The target is a restriction endonuclease from Betaproteobacteria, possibly a single domain of it. Its site is largely helical, bordered by loops and strands, and mixes nonpolar with charged side chains.

Target sequence: MGFEKAGRVPREWAKRDWFCPREILIGYRRIALELPLDQMSYPVASLRTNKLKRYREGRQAALFCYGISQRLGTPVHFALIEDSSFDVVAHYNKDGASHFVKIQLKEWVPRFLPRAQTLQNELGKLSKYTESDDLVVAVHLNRDEIVRINELQMPENIGELWFFGARTLDQLEWTLIGNCLAGGSASDFTYPTESDATQGGTATA

Starting antibody Fv: VH: EVQLQESGPSLVKPSQTLSLTCSVTGDSITSGYWSWIRKFPGNKLEYMGYINYVGAVFYHPSLKSRISITRDTSKNQHYLQLSSVTTEDTATYYCANENNDYWGEGTLVTVSA VL: DIVLTQSPATLSVTPGDSVSLSCRASQSIMIFLHWYQQKSHESPRLLIKYEAFLLSGIPSRFSGSGSGTDFTLSINSVETEDFGMYFCQQVLTQARTFGGGTKLEIK

This is the structural model for those sequences.
Amino acid sequence: MGFEKAGRVPREWAKRDWFCPREILIGYRRIALELPLDQMSYPVASLRTNKLKRYREGRQAALFCYGISQRLGTPVHFALIEDSSFDVVAHYNKDGASHFVKIQLKEWVPRFLPRAQTLQNELGKLSKYTESDDLVVAVHLNRDEIVRINELQMPENIGELWFFGARTLDQLEWTLIGNCLAGGSASDFTYPTESDATQGGTATA
Amino acid sequence: EVQLQESGPSLVKPSQTLSLTCSVTGDSITSGYWSWIRKFPGNKLEYMGYINYVGAVFYHPSLKSRISITRDTSKNQHYLQLSSVTTEDTATYYCANENNDYWGEGTLVTVSA
Amino acid sequence: DIVLTQSPATLSVTPGDSVSLSCRASQSIMIFLHWYQQKSHESPRLLIKYEAFLLSGIPSRFSGSGSGTDFTLSINSVETEDFGMYFCQQVLTQARTFGGGTKLEIK
């Protein structure tokens, strides 16, 4: 059921509200440009309140699925899942078949947050998953530290492990790394903007 | 302070082209998205489309064959043209910035024989 | 094609009442919803961006909330200046679709 394997999925997922990662990311960039985030509390500006948790997860899902779409060369859409052992279902079409992928989002949070732990400790928490060979775990590396992937002890009880993180302070250049349980490779992607999207009329002088 | 003002004819005959101008002061039209919205009798709003900072446009699909949005950056103006109008195009036409923080006063355009 | 359905179409209240106006999207739009007020003979006025963020200068008696598909504009203790039309708008897609509006009128 991972991005490197085709799979079948329950019919109930086919009728979900599917989001386009590009549209979501463009929308979140508009929010960041339009709202006075420096005048808001950190939890609100970073989408970390209980009310905004699902929307922070939506941003992380969009970043991951956009990165995957650039690596795969095909659109990848996602749906947010409530009341489940995973956060996201991704969907893409390839070779005439629909593929649905279960994704658990995780974040390696900034060091200054109260529950910040080492990346290895965060990976250790994945031992709680059992019978999860079809689960993809995607970890947002949201800390300004060098990560040595080859020095990590990898979890054994999930299907795939991916990392993604910004390479630049302005959060416009990103790297996607995975599947780290199968050798893993890196690919880069650029945060999408609307300036690349639309053909249209320009005023004639 | 940003100000927007619509101008153009208030009466247009069916099958003609409706042409409106939005004049912007206090901000540059090259720094954002600039849109047209219309309000029909009965208080229904319709987003018509925009022109953005690089001159790229979006048109609402229901209007795609009839609408054109353009700009003149030296005059700091953007323009709406709607071809082949019918009485169903009678509405108050507004220009706005895309953040929708600023709207023009609106101009009523009546399409009548 | 995202459709926004506002209810009720008309809401009659006495100043001092607290009210809630509903906007339902045909599919989830996350927080990408704006609220506008339009009084007679005036241009629309943006009240709330992105579900819940009040613009500067908008009274604190206005608030917004939502669940991704179901959104509410609340006015705590309606004042006489609040009567008029209220519109929601989805801003997730380029179509920027408006709802049909709710008229808030004096009882």

All structures and binding outcomes here are computed, not measured. The prefixes H: and L: mark the binder's heavy and light chains, each numbered sequentially; unprefixed residues are the target's. Each mutant is made from, and compared with, the template, the best design so far.

## Mutant 1

H:Y33->I + H:E98->Y. In CDR-H1, H:Y33 hydrogen-bonds to E194; in CDR-H3, H:E98 forms a salt bridge with R30. Predicted binding goes up, and this becomes the template. H:I33 rests against E194 and H:Y98 against R30, while H:N52 gains a hydrogen bond to the E194 backbone. L:R96 no longer lies near R30, so packing and reduced repulsion may outweigh the lost polar bonds.

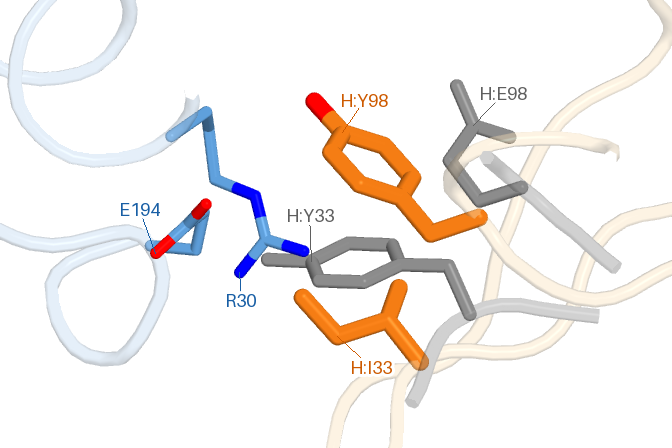
H:Y33->I + H:E98->Y with R30 and E194; close-ups show old side chains gray, new ones orange and target residues blue. Dashes in these pictures mark polar contacts in a single prediction; only those that persist from model to model count as bonds in the text.

## Mutant 2

H:I33->A + H:Y59->E + L:M30->F. H:I33 contacts E194, H:Y59 grazes G200 and T202, and L:M30 in CDR-L1 nestles among F19, I24, Y28 and Y55. The substitutions are expected to weaken binding greatly. No reliable pose emerges; a rigid ring may not fit where flexible methionine does.

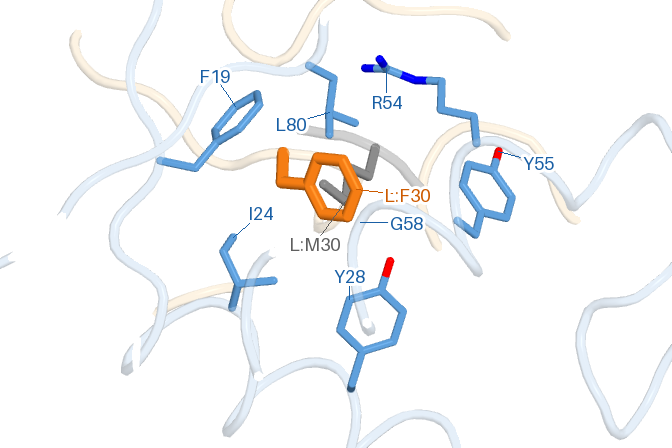
L:M30->F with F19, I24, Y28 and Y55.

## Mutant 3

H:N52->L + L:I31->L + L:F53->Y. H:N52 in CDR-H2 bonds to the E194 backbone, L:I31 touches I31 and Y55, and L:F53 in CDR-L2 covers L35 and M40. The predicted direction of binding is upward, and all three are kept. H:L52 meets E194 and S195, L:L31 adds Y28, L:Y53 adds P36, and L:M30 reaches G58, F78 and L80. Broader packing probably explains the shared gain.

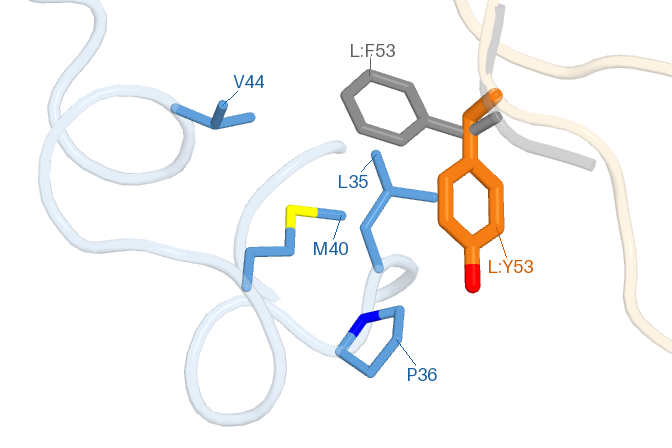
L:F53->Y with L35, P36 and M40.

## Mutant 4

H:Y98->F + L:Y50->D. H:Y98 lies against R30 and E194; L:Y50 covers I31, E34 and L35 and hydrogen-bonds to E34. The pair hurts modelled binding badly, leaving no dependable pose. Aspartate would remove a ring and place negative charge beside E34, a likelier cause than the lost H:Y98 hydroxyl.

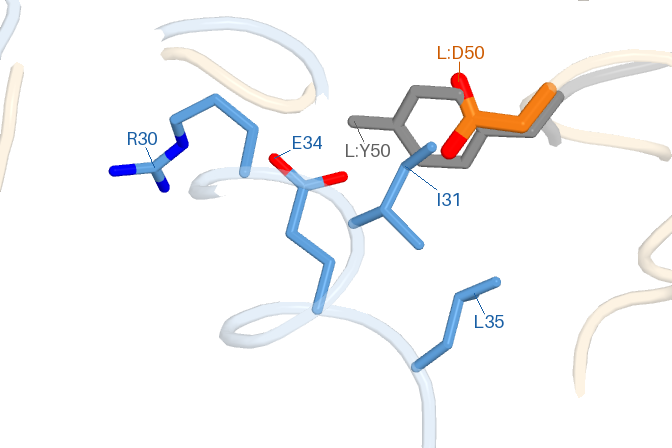
L:Y50->D with I31, E34 and L35.

## Mutant 5

H:F58->D + L:F32->I. H:F58 contacts Q199, and L:F32 lies over G27, Y28 and I31. Predicted binding is far down against the template, with no convincing placement. Lacking a side chain, G27 leaves a flat patch that a ring probably covers better than isoleucine, though either substitution could be responsible.

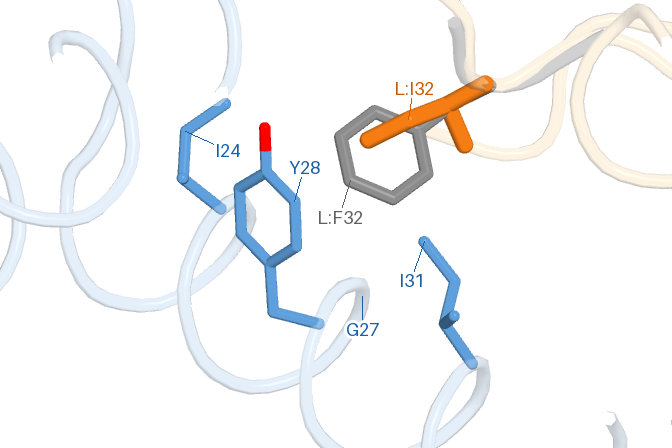
L:F32->I with G27, Y28 and I31.

## Mutant 6

H:V57->T + H:Y59->S + L:Y53->K. H:V57 brushes Q199 and A203, H:Y59 has no stable contact, and L:Y53 covers L35, P36 and M40. The expectation is much weaker binding. The pose is unresolved, plausibly because charged lysine suits that nonpolar patch poorly.

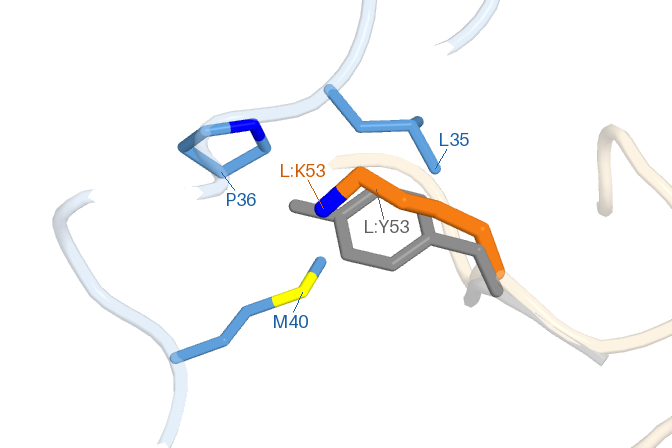
L:Y53->K with L35, P36 and M40.

## Mutant 7

H:F58->L + L:K49->H. H:F58 touches Q199; framework residue L:K49 forms a salt bridge with E34 and contacts L35. Computed binding turns sharply downward, without a trustworthy pose. Shorter, mostly neutral histidine probably cannot keep the bridge, although losing the H:F58 ring may also matter.

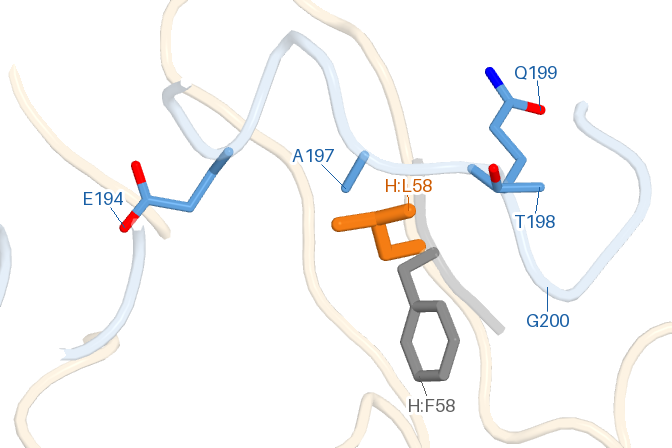
H:F58->L with A197, T198, Q199 and G200.

## Mutant 8

H:V54->N + H:V57->A + H:N99->S. H:V54 has no lasting contact, H:V57 skims Q199 and A203, and H:N99 hydrogen-bonds to R30 and touches E34. This set is predicted to help binding and becomes the template. H:N54 stays uninvolved, H:A57 grazes T198, and H:S99 keeps only E34. These contacts do not explain the gain.

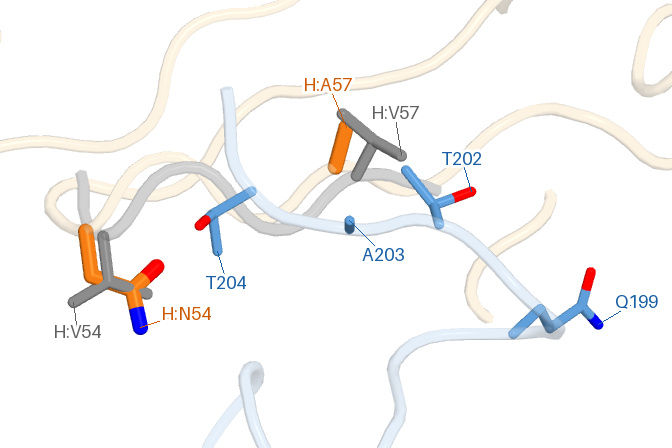
H:V57->A + H:V54->N with Q199, T202, A203 and T204.

## Mutant 9

H:Y59->F + L:L31->V + L:F32->Y. H:Y59 brushes T202, L:L31 contacts Y28, I31 and Y55, and L:F32 covers G27, Y28 and I31. Modelled binding is far below the template's, and no firm pose is found. Shortening one CDR-L1 side chain while extending its neighbor may spoil their joint fit.

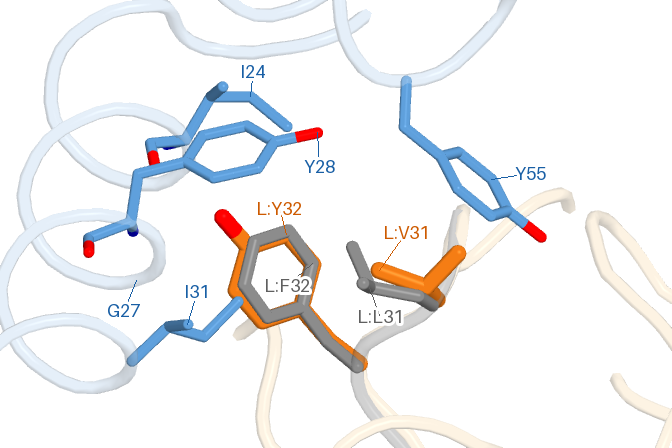
L:F32->Y + L:L31->V with G27, Y28, I31 and Y55.

## Mutant 10

L:L92->G + L:Q94->V. In CDR-L3, L:L92 sits against F19, E23 and I24, and L:Q94 against A197. The pair is expected to weaken binding severely. The binder shifts: both new residues engage C20 and H:Y50 meets R22 and E23, while H:L52 leaves E194 and S195 and H:Y98 leaves R30. The leucine probably helps anchor the original pose.

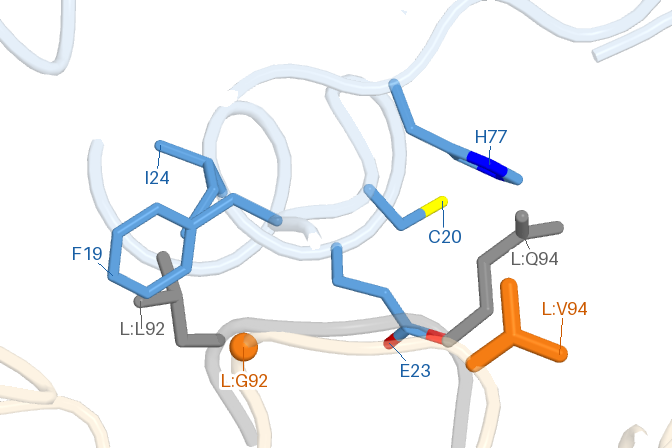
L:L92->G + L:Q94->V with F19, C20, E23 and I24.

## Mutant 11

H:A56->S + H:Y59->F + L:Q27->R. The old residues make only glancing contacts: H:A56 with T198 and T204, H:Y59 with T202, and L:Q27 with D17 and W18. Predicted binding moves in neither direction, so the template stays. H:S56 grazes A203, H:F59 meets G201 and T202, and L:R27 touches D17 and hydrogen-bonds to the W18 backbone. Such peripheral contacts seem to add little. Tolerance of H:F59 here also points to the light chain in mutant 9.

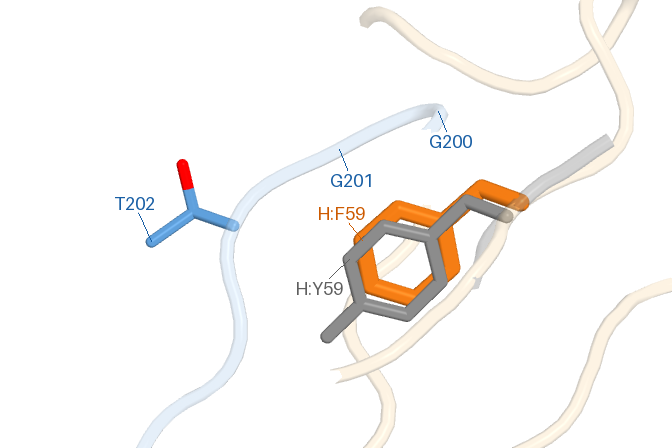
H:Y59->F with G200, G201 and T202.

## Mutant 12

L:L31->W + L:Y50->K + L:E51->F. L:L31 contacts Y28, I31 and Y55, while L:Y50 and L:E51 hydrogen-bond to E34 and Y55, respectively. The combination hurts computed binding greatly, and the pose is uncertain. Two bulky rings may crowd Y55, and lysine, although complementary to E34, probably cannot replace tyrosine's packing.

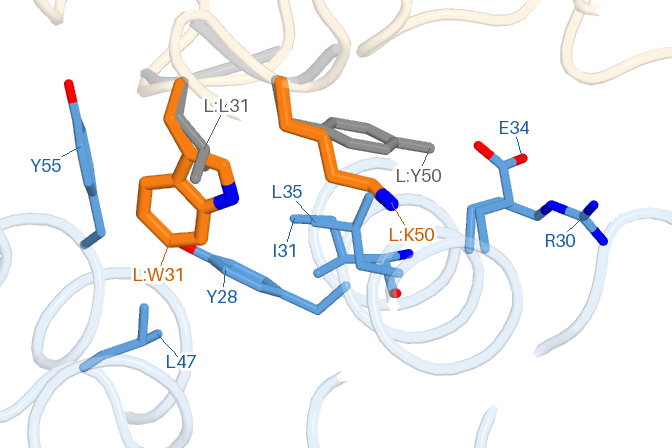
L:L31->W + L:Y50->K with Y28, I31, E34, L35 and Y55.

## Mutant 13

H:I33->T + L:L31->Y. H:I33 rests on E194, and L:L31 sits among Y28, I31 and Y55. Predicted binding is far down, with no credible pose. Tyrosine may be too large here, though shrinking H:I33, as in mutant 2, could contribute.

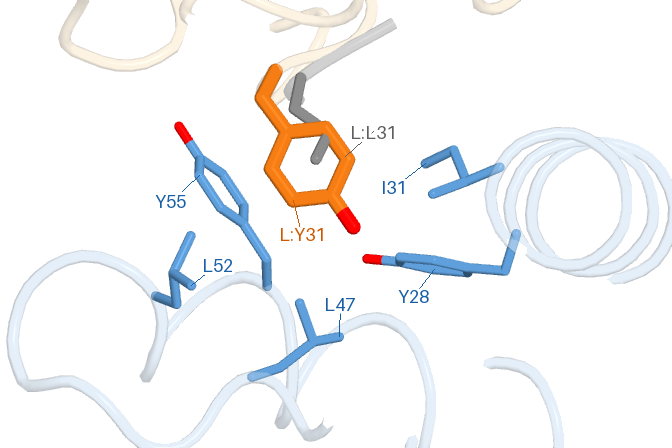
L:L31->Y with Y28, I31 and Y55.

## Mutant 14

H:A56->G + L:L31->E. H:A56 skims T198 and T204; L:L31 contacts Y28, I31 and Y55. The pair is expected to leave binding about unchanged and is not kept. H:G56 brushes A203. L:E31 retains leucine's partners and hydrogen-bonds to Y28, perhaps offsetting L:M30's lost contacts with I24, F78 and L80. Shape may matter more than polarity here.

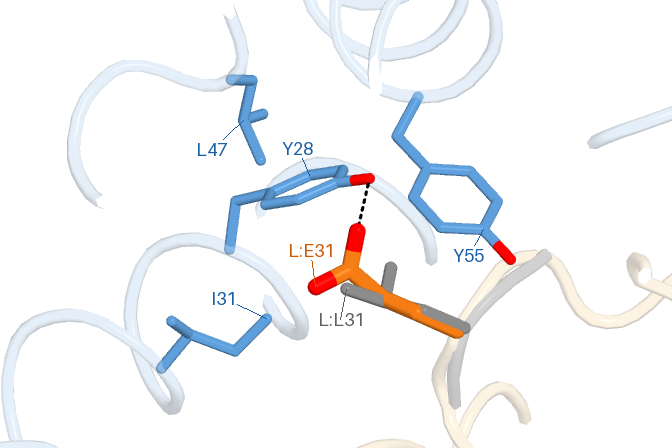
L:L31->E with Y28, I31 and Y55.

## Mutant 15

H:G55->S + L:F32->Y. H:G55 has no persistent contact, and L:F32 covers G27, Y28 and I31. The predicted direction is downward. H:S55 remains uninvolved. L:Y32 hydrogen-bonds to the backbone of I24 and Y28 but loses I31, while L:M30 loses G58 and F78 and L:L31 loses Y28. Accommodating the hydroxyl appears to loosen CDR-L1.

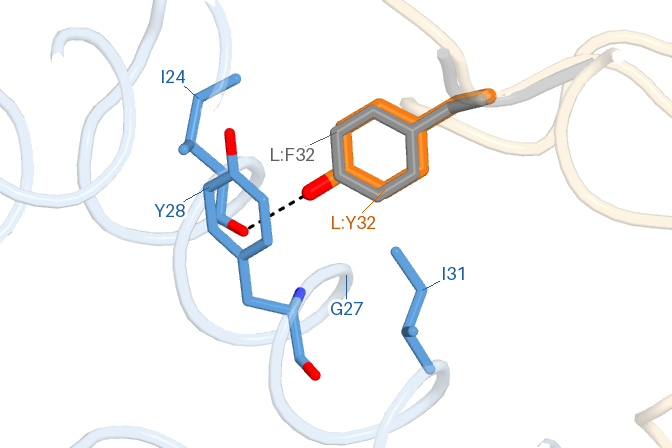
L:F32->Y with I24, G27, Y28 and I31.

## Mutant 16

L:S28->K + L:L31->I + L:F32->K. L:S28 touches F19 and makes a backbone hydrogen bond with D17; L:L31 and L:F32 together cover G27, Y28, I31 and Y55. The set is predicted to hurt binding greatly, and no reliable pose remains. Earlier templates carry L:I31, so the lysines are the likelier cause, especially the one replacing the ring.

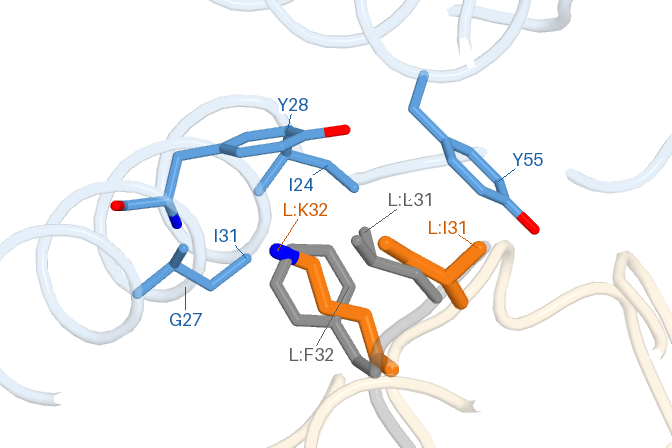
L:F32->K + L:L31->I with G27, Y28, I31 and Y55.

## Final design and target preferences

The best design is mutant 8, which also carries the substitutions of mutants 1 and 3. Its interface is modelled with confidence, and its predicted binding far exceeds that of the starting Fv.

Final sequence: VH: EVQLQESGPSLVKPSQTLSLTCSVTGDSITSGIWSWIRKFPGNKLEYMGYILYNGAAFYHPSLKSRISITRDTSKNQHYLQLSSVTTEDTATYYCANYSNDYWGEGTLVTVSA VL: DIVLTQSPATLSVTPGDSVSLSCRASQSIMLFLHWYQQKSHESPRLLIKYEAYLLSGIPSRFSGSGSGTDFTLSINSVETEDFGMYFCQQVLTQARTFGGGTKLEIK

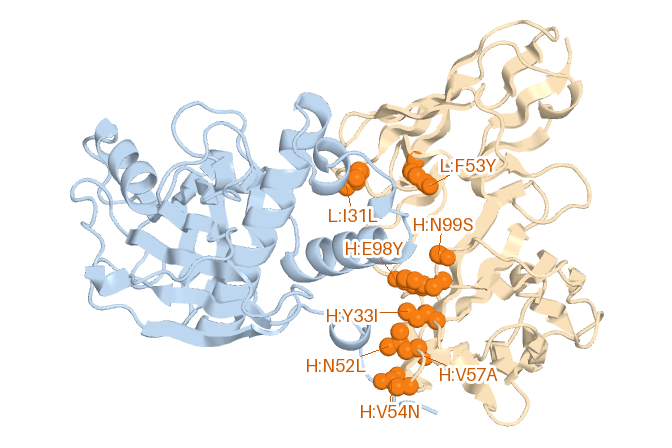
The final complex, with the target pale blue, the binder pale orange and side chains that differ from the start as orange spheres.

The predictions favor close light-chain packing, although grouped substitutions leave individual contributions uncertain. CDR-L1 is best served by flexible L:M30 among F19, I24 and Y55, a leucine-sized side chain at L:31, and a phenylalanine ring at L:32 over G27. L:L92 supplies nonpolar bulk beside F19 and I24. Around E34 and L35, the preferred arrangement is positive L:K49 with aromatic L:Y50 and L:Y53, while L:E51 hydrogen-bonds to Y55. On the heavy chain, uncharged H:I33, H:L52 and H:Y98 pack against E194 and R30.

The predictions argue against large rings at L:30 or L:31, charges in place of the light-chain aromatics, a hydroxyl at L:32, and trimming L:L92 or H:I33. Extra contacts at the rim bring no evident benefit, and new hydrogen bonds do not appear to pay when they cost packing.